Reshaping a nanobody against a RelE/ParE family toxin

The target is a type II toxin-antitoxin system RelE/ParE family toxin from a Gammaproteobacteria bacterium, possibly just one domain of it: MSVEWEPSATAELVEHVVDYAERYDPVVAYRIYDDVRERAEILDDQPRLGRPGRVRGTREFVVTGTPFILVYQVESSTVRMLRVLHGHQQWPSD

The starting nanobody, numbered sequentially along its chain, is: DVQLVESGGGLVQPGGSLRLSCAASESIATIPLMAWYRQGPGEQRELVAVISSGGRPTYADSVKGRFTISRDNAKNMVYLLMSNLRPEDTAVYYCNRNRNSPWGQGTQVTVSS

Here is the predicted structure of the unmutated complex.
């Protein structure tokens, strides 16, 4: 399988990382960016690692050691990253 | 994969300035983050500055107020303007898009009287 990122998911990751860098520590923020992208690649081989998501047809993978959750979909040949949520962000909106 | 070539390093006295350049082999306009790192003698590589595709910069505390990162997407260039340089800024400086991408040769900056 391959891992593909929707443009909106990439934008969310960048925005969260930049916001984290401004609030806390840019060194940690950049490490988190790398860790999230690396951990997403594991889903290529193990697409069921995330739990079934709250939105039908999605799965959610908590990136250990970061405040971020990947929302993704498993297609026949593709793991597609749909959203990047941080731990204080509600999903779905409730 | 994008090839990155660093340049602009040199020997400079304390309090001096240098502008480092990072030339990319292809468009950087959609690359989410571009960054400068440095590695001093016997030290691990550390993040210095990062700039988003929208031009929003962020700095390590050790360089904040002295260094300015910028990117010119039209020219496929990333820059690091270093001012008020100190001996502890002595390092090989690298640009990269993320730590999993190939590293270039870097450019040596030496701050010494």
């Amino acid at each position: 399988m391959s891992v593909e990122w929707e443009p909106s998911a990439t934008a969310e990751l960048v925005e969260h990382v930049v916001d984290y860098a401004e609030r806390y520590d840019p060194v940690v923020a950049y490490r988190i960016y790398d860790d999230v992208r690396e951990r997403a690649e594991i889903l290529d081989d193990q697409p069921r690692l995330g739990r079934p998501g709250r939105v039908r047809g999605t799965r959610e993978f908590v990136v250990t050691g970061t405040p971020f959750i990947l929302v993704y979909q498993v297609e026949s040949s593709t793991v597609r990253m749909l959203r990047v949520l941080h731990g204080h962000q509600q999903w779905p909106s409730d | 994969d994008v090839q990155l070539v660093e340049s602009g390093g040199g020997l400079v006295q304390p309090g001096g300035s240098l502008r480092l350049s990072c030339a990319a082999s292809e468009s950087i306009a959609t690359i989410p983050l571009m960054a400068w790192y440095r590695q001093g003698p016997g030290e691990q590589r550390e993040l210095v500055a990062v700039i988003s595709s929208g031009g929003r910069p962020t700095y390590a505390d050790s360089v904040k107020g002295r260094f300015t990162i910028s990117r010119d997407n039209a020219k496929n260039m990333v820059y690091l303007l270093m001012s008020n340089l100190r001996p502890e800024d002595t390092a090989v400086y690298y640009c990269n898009r993320n730590r999993n991408s190939p590293w270039g040769q870097g450019t040596q900056v030496t701050v010494s009287s």

Every structure and binding outcome here is a computer prediction, and nothing has been measured.

The first step makes Pro57→Arg/Tyr59→Phe in the binder's CDR2 loop and Asn96→Phe/Arg99→Ser in CDR3. The starting nanobody cannot be placed reliably on the target, so the old residues have no known partners. These replacements leave predicted affinity about the same. The placement remains uncertain, and the starting sequence stays as the working design.

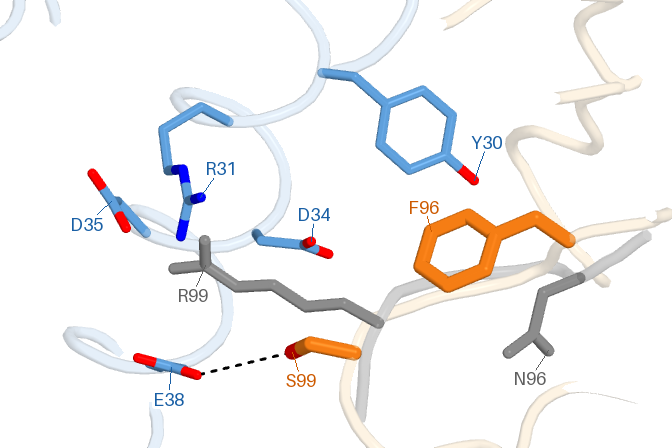
Arg99→Ser and Asn96→Phe near target Tyr30, Arg31 and Asp34, with old side chains in gray, new ones in orange and target residues in blue. In every panel, a dashed line is a polar contact in that particular model; the text goes by what most predictions agree on, which may be fewer bonds.

Next comes Ser101→Ala, which removes a hydroxyl from a CDR3 residue with no established contact. Here the model shows steady binding. The alanine has no clear partner either, and we keep the serine.

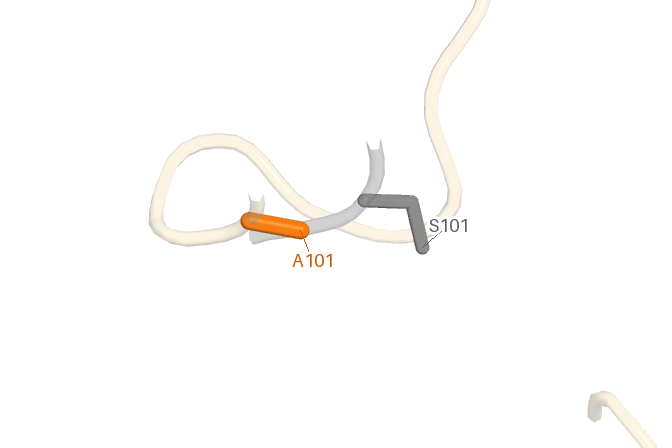
Ser101→Ala, with no target residue close enough to draw.

Pro32→Val/Thr58→Leu/Tyr59→Met/Arg97→Met puts hydrophobic side chains into all three loops, at sites whose partners are unknown. For this set, predicted binding is lower. Extra hydrophobic surface generally helps only when it has something to nestle against, and no dependable fit emerges.

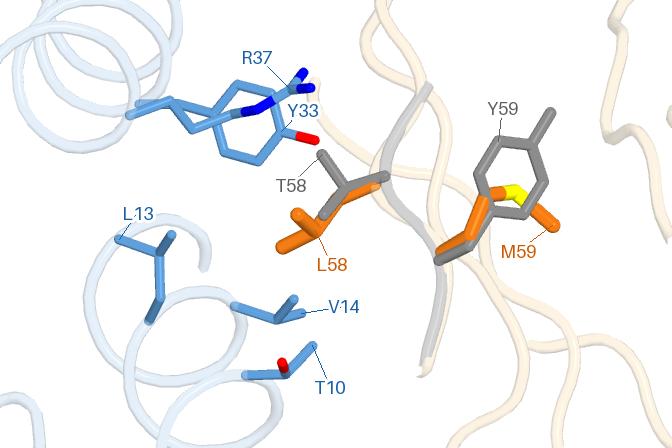
Thr58→Leu and Tyr59→Met near target Thr10, Val14 and Tyr33, with the old binder laid onto the new pose.

Ser52→Lys swaps a small polar CDR2 residue, also without a known contact, for a long, positive one. Modelled binding drops. The loss belongs to this one replacement, though the uncertain structure cannot tell us whether size or charge is responsible.

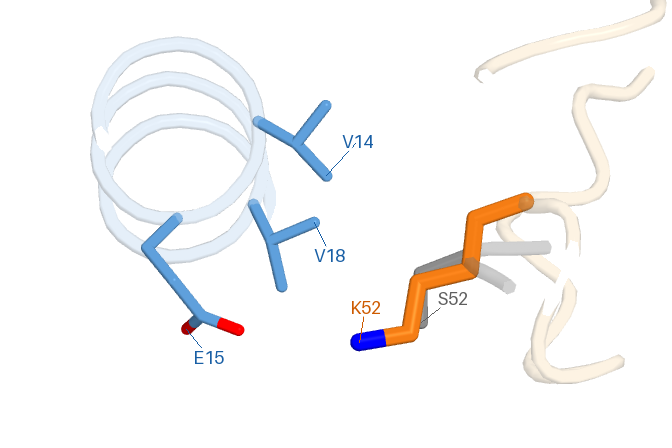
Ser52→Lys beside target Val14, Glu15 and Val18.

Arg56→Ala goes the other way, stripping a long, positive side chain from the same loop. It yields what is predicted to be a looser binder. Neither residue has an assignable partner, but the target is rich in acidic residues, so the charge may be useful.

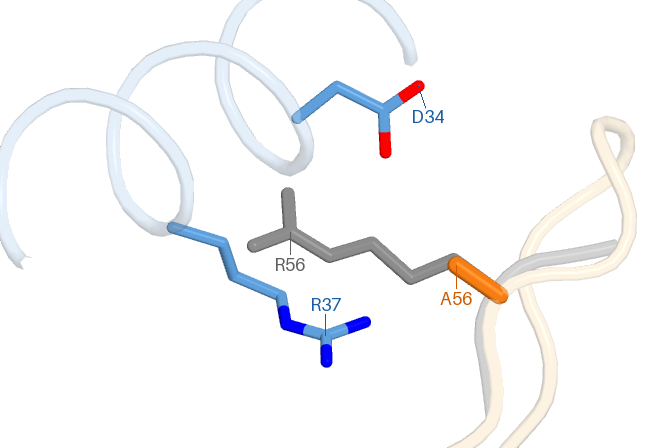
Arg56→Ala near target Asp34 and Arg37, with the old binder laid onto the new pose.

Ala35→Ser/Arg56→Asn/Tyr59→Arg/Arg99→Tyr touches every loop, removing two arginines and adding another, again with no old contacts to go on. With these replacements, binding is expected to be poorer. Losing Arg56 may contribute, but the set does not separate its effect from the rest.

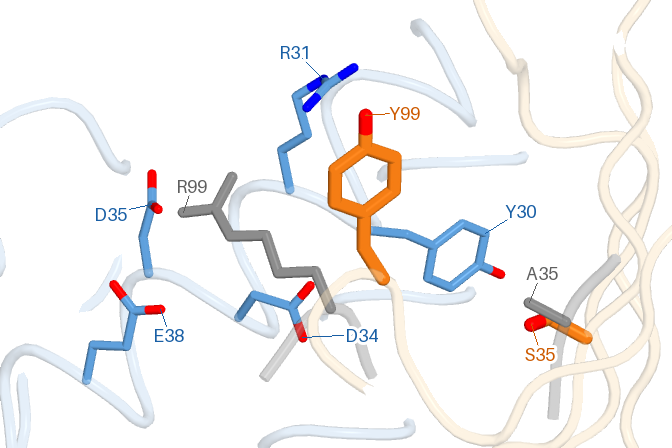
Arg99→Tyr and Ala35→Ser with target Tyr30, Arg31, Asp34 and Asp35.

The next step combines Ser52→Val in CDR2 with Asn98→Arg/Arg99→Lys/Asn100→Tyr in CDR3, where the old side chains are likewise unplaced. The combination compromises predicted affinity. It adds positive charge overall, so charge alone is apparently not enough.

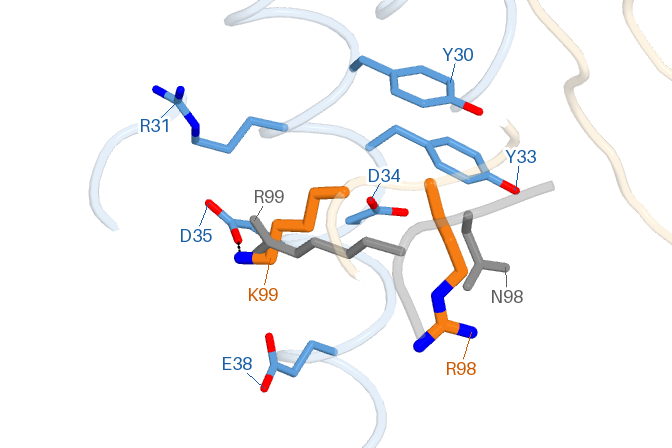
Arg99→Lys and Asn98→Arg near target Tyr30, Arg31, Asp34 and Glu38.

Ala35→Arg/Ser52→Asp/Thr58→Leu/Arg99→Asn puts charges at two small residues and removes one from CDR3, all at sites without defined partners. The model shows looser binding. Position 35 lies on a strand at the base of CDR1, where arginine could be hard to accommodate, though no reliable structure confirms it.

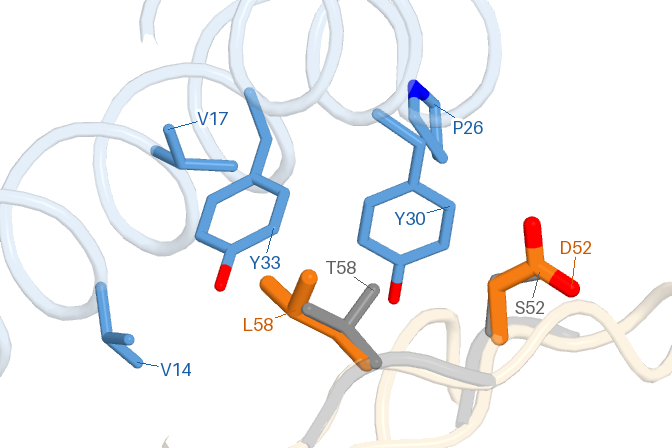
Thr58→Leu and Ser52→Asp near target Val14, Val17 and Tyr30, with the old binder laid onto the new pose.

Leu33→Trp/Arg56→Trp/Arg99→Met/Asn100→Gln brings large rings into CDR1 and CDR2 and takes away two arginines of uncertain role. Computed binding is lower. Tryptophan often anchors an interface, but this variant finds no convincing place on the target.

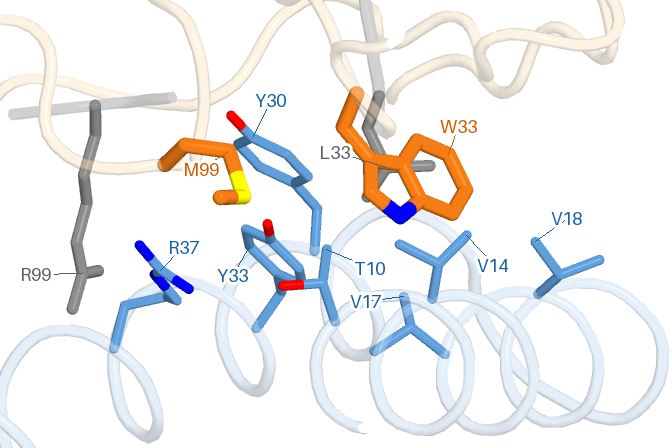
Leu33→Trp and Arg99→Met with target Val14, Val17, Tyr30 and Tyr33.

Pro32→Asp/Leu33→Val/Arg56→His/Arg99→Val replaces the same arginines and adds an acid to CDR1, still without a map of the old contacts. Predicted binding drops. A more negative binder may suit this acidic target poorly, although the changes in shape could matter as much.

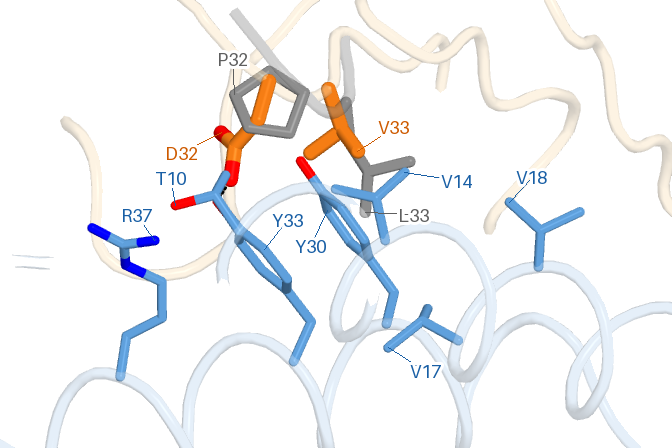
Pro32→Asp and Leu33→Val near target Thr10, Val14, Tyr30 and Tyr33.

Pro32→Val/Leu33→Val/Tyr59→Leu/Asn98→Ile leaves the charges alone and puts aliphatic side chains at four sites with no known partners. The result is a looser binder in the model. Losing the rigidity of Pro32 or the reach of Leu33 might matter, but there are no contacts to settle it.

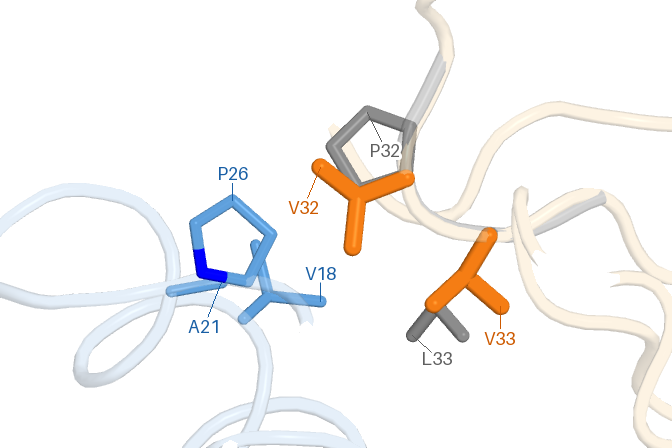
Pro32→Val and Leu33→Val near target Val18, Ala21 and Pro26, with the old binder laid onto the new pose.

Arg56→Ile trades the CDR2 arginine, whose partner is still unknown, for a branched hydrocarbon. Binding is expected to be poorer. Alanine and isoleucine have now each cost something on their own, suggesting that this position wants arginine's charge or length.

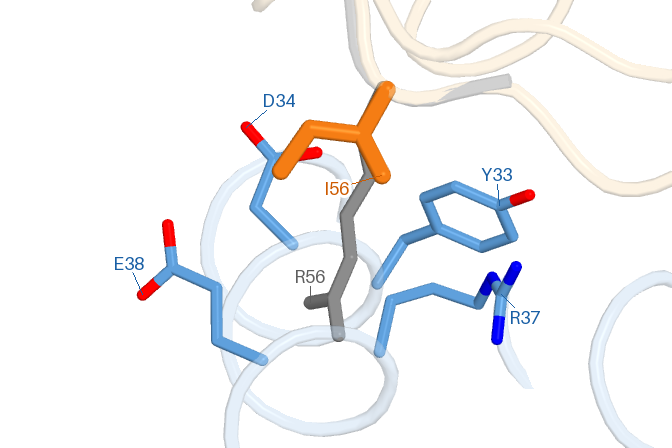
Arg56→Ile near target Tyr33, Asp34, Arg37 and Glu38, with the old binder laid onto the new pose.

Leu33→Gly removes an entire CDR1 side chain, one with no assigned contact. This compromises predicted affinity. Glycine gives up hydrophobic surface and loosens the backbone, and either could explain the loss.

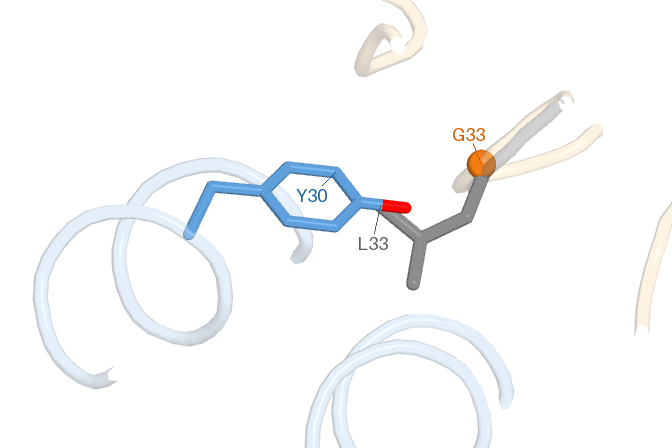
Leu33→Gly beside target Tyr30, with the old binder laid onto the new pose.

Asn100→Leu replaces an unplaced CDR3 amide with a hydrophobic side chain of similar size. The model shows tighter binding, and this becomes the working design. The nanobody now takes up a credible position, with Leu100 just brushing target Asp34 and Glu38. Such light contact between a hydrocarbon and acids does not explain the gain.

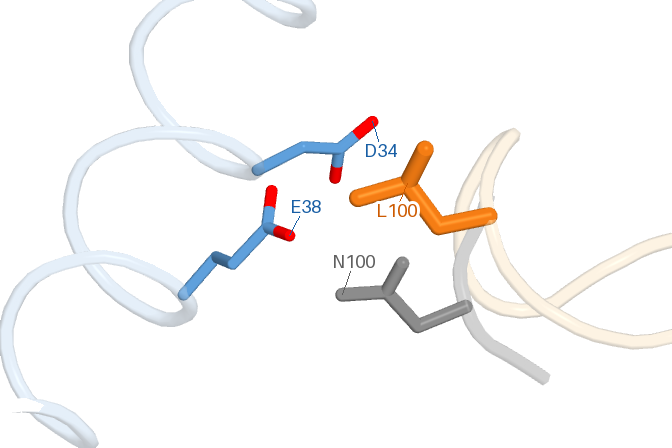
Asn100→Leu beside target Asp34 and Glu38.

Leu100→Lys changes that same residue, at the edge of target Asp34 and Glu38, to a positive one. Predicted binding is higher, and the lysine is carried forward. It forms a salt bridge with target Glu38. The likely reason is that lysine keeps a stretch of hydrocarbon while adding a charged tip that suits this acidic patch.

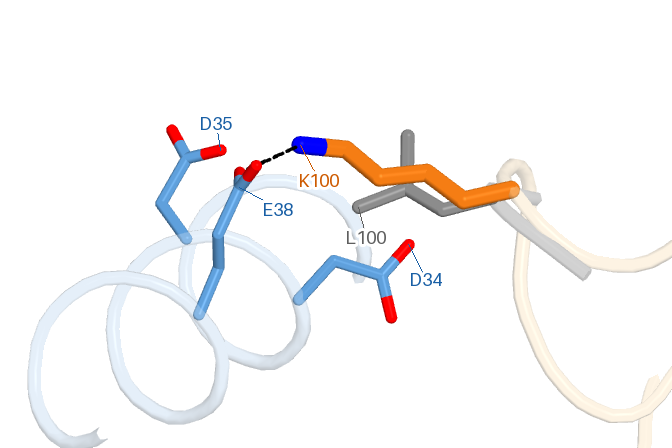
Leu100→Lys with target Asp34, Asp35 and Glu38.

Next is Leu33→Ile/Val50→Ala/Tyr59→Asp/Arg99→Phe. In the working design, Leu33 rests against target Tyr30 and Tyr33, Val50 also meets Tyr30, and Tyr59 grazes Pro26. The binder's Arg99 lies along target Tyr30 and Arg31, uncomfortably near the latter's positive charge, and holds Asp34 through a salt bridge and a backbone hydrogen bond.

Given these replacements, modelled binding drops sharply, and the nanobody can no longer be placed reliably. Phenylalanine cannot form the salt bridge, while isoleucine and alanine probably disturb the fit around target Tyr30. No one replacement can take the blame, and we keep the previous design.

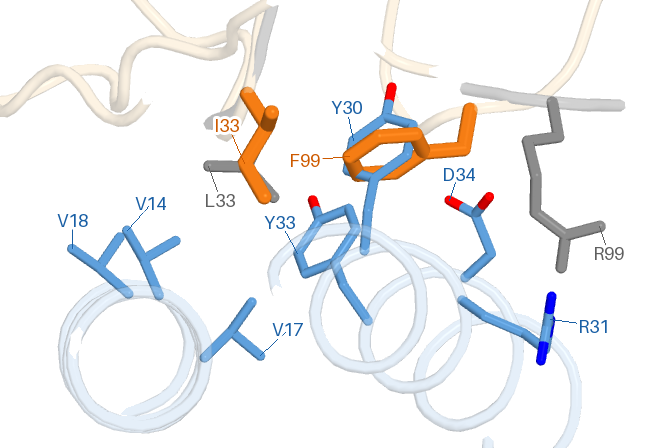
Arg99→Phe and Leu33→Ile near target Tyr30, Arg31, Tyr33 and Asp34, with the variant laid onto the earlier design's pose.

Ser52→Thr/Gly54→Asp/Thr58→Phe/Asn98→Ser mostly reworks CDR2. Ser52 lightly touches target Val14 and Val18, Gly54 has no lasting contact, and Thr58 sits against Ala21. In CDR3, Asn98 has a backbone hydrogen bond with target Tyr30. The set yields a tighter predicted binder and becomes the working design.

Thr52 now presses against target Val14, and Phe58 spreads across Val17, Ala21 and Pro26. Asp54 makes no steady contact, and Ser98 only skims Tyr30 and Asp34, without the earlier hydrogen bond. Elsewhere, the binder's Tyr37 gains a hydrogen bond to target Tyr30, while its Leu47 leaves Pro26 and its Arg56 loses both a contact with Val18 and a salt bridge with Asp19. Fuller coverage of the hydrophobic patch by the added methyl group and ring plausibly outweighs those losses, though neither replacement is tested alone.

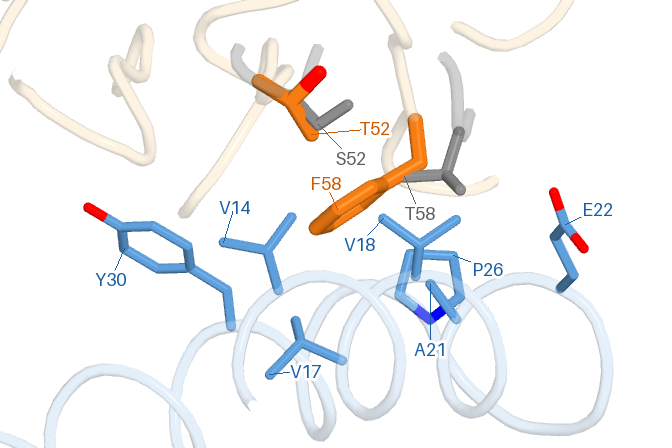
Thr58→Phe and Ser52→Thr with target Val14, Val17, Ala21 and Pro26.

Ser98→Asn restores the original CDR3 residue where serine skims target Tyr30 and Asp34. Binding is expected to be comparable, so serine stays. Asparagine makes the same faint contacts and does not recover the hydrogen bond, which suggests that the previous gain came from CDR2.

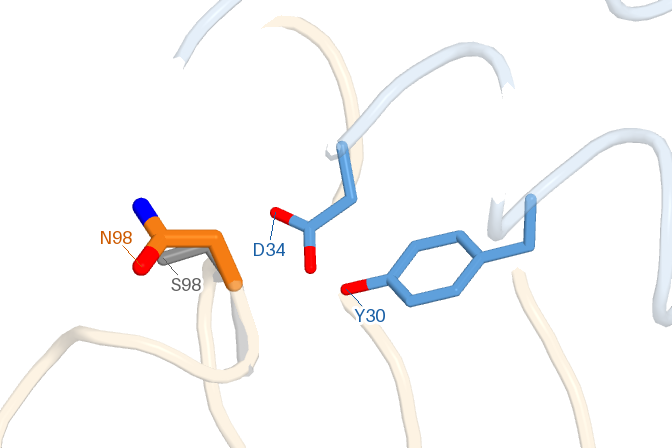
Ser98→Asn beside target Tyr30 and Asp34.

The best design overall carries Ser52→Thr/Gly54→Asp/Thr58→Phe/Asn98→Ser/Asn100→Lys. It is predicted to bind far better than the start, with a confidently modelled interface. Its sequence is: DVQLVESGGGLVQPGGSLRLSCAASESIATIPLMAWYRQGPGEQRELVAVITSDGRPFYADSVKGRFTISRDNAKNMVYLLMSNLRPEDTAVYYCNRSRKSPWGQGTQVTVSS

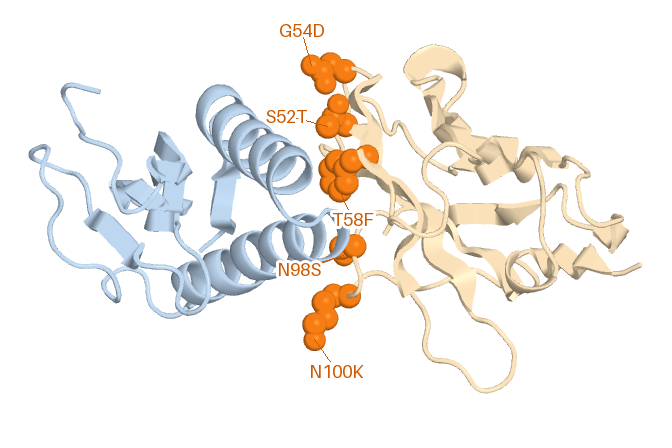
The final complex, with the target in pale blue, the binder in pale orange and the side chains that differ from the start as orange spheres.

The predictions favor a binder that surrounds Tyr30 on the target's helical face. The binder's Leu33, Ala35, Leu47 and Val50 supply nonpolar surface there, while framework Tyr37 and a backbone interaction involving Arg97 add hydrogen bonds. Its Pro32 extends the contact to target Thr10 and Tyr33, and Leu47 reaches Val27. In CDR2, the favored design has a compact threonine at 52 against target Val14 and an aromatic ring at 58 over Val17, Ala21 and Pro26.

Around that core, the predictions favor long, positive side chains facing the target's acids: Arg56 with Glu15, Arg99 with Asp34 and Asp35, and Lys100 with Glu38. Position 98 accepts either serine or asparagine, and Asp54 has no evident role. The replacements to avoid, each tested alone in the starting nanobody, are glycine at 33, lysine at 52, and alanine or isoleucine at 56. Once the interface has formed, the largest warning from the predictions is against disturbing the residues around target Tyr30 while also giving up the binder's Arg99.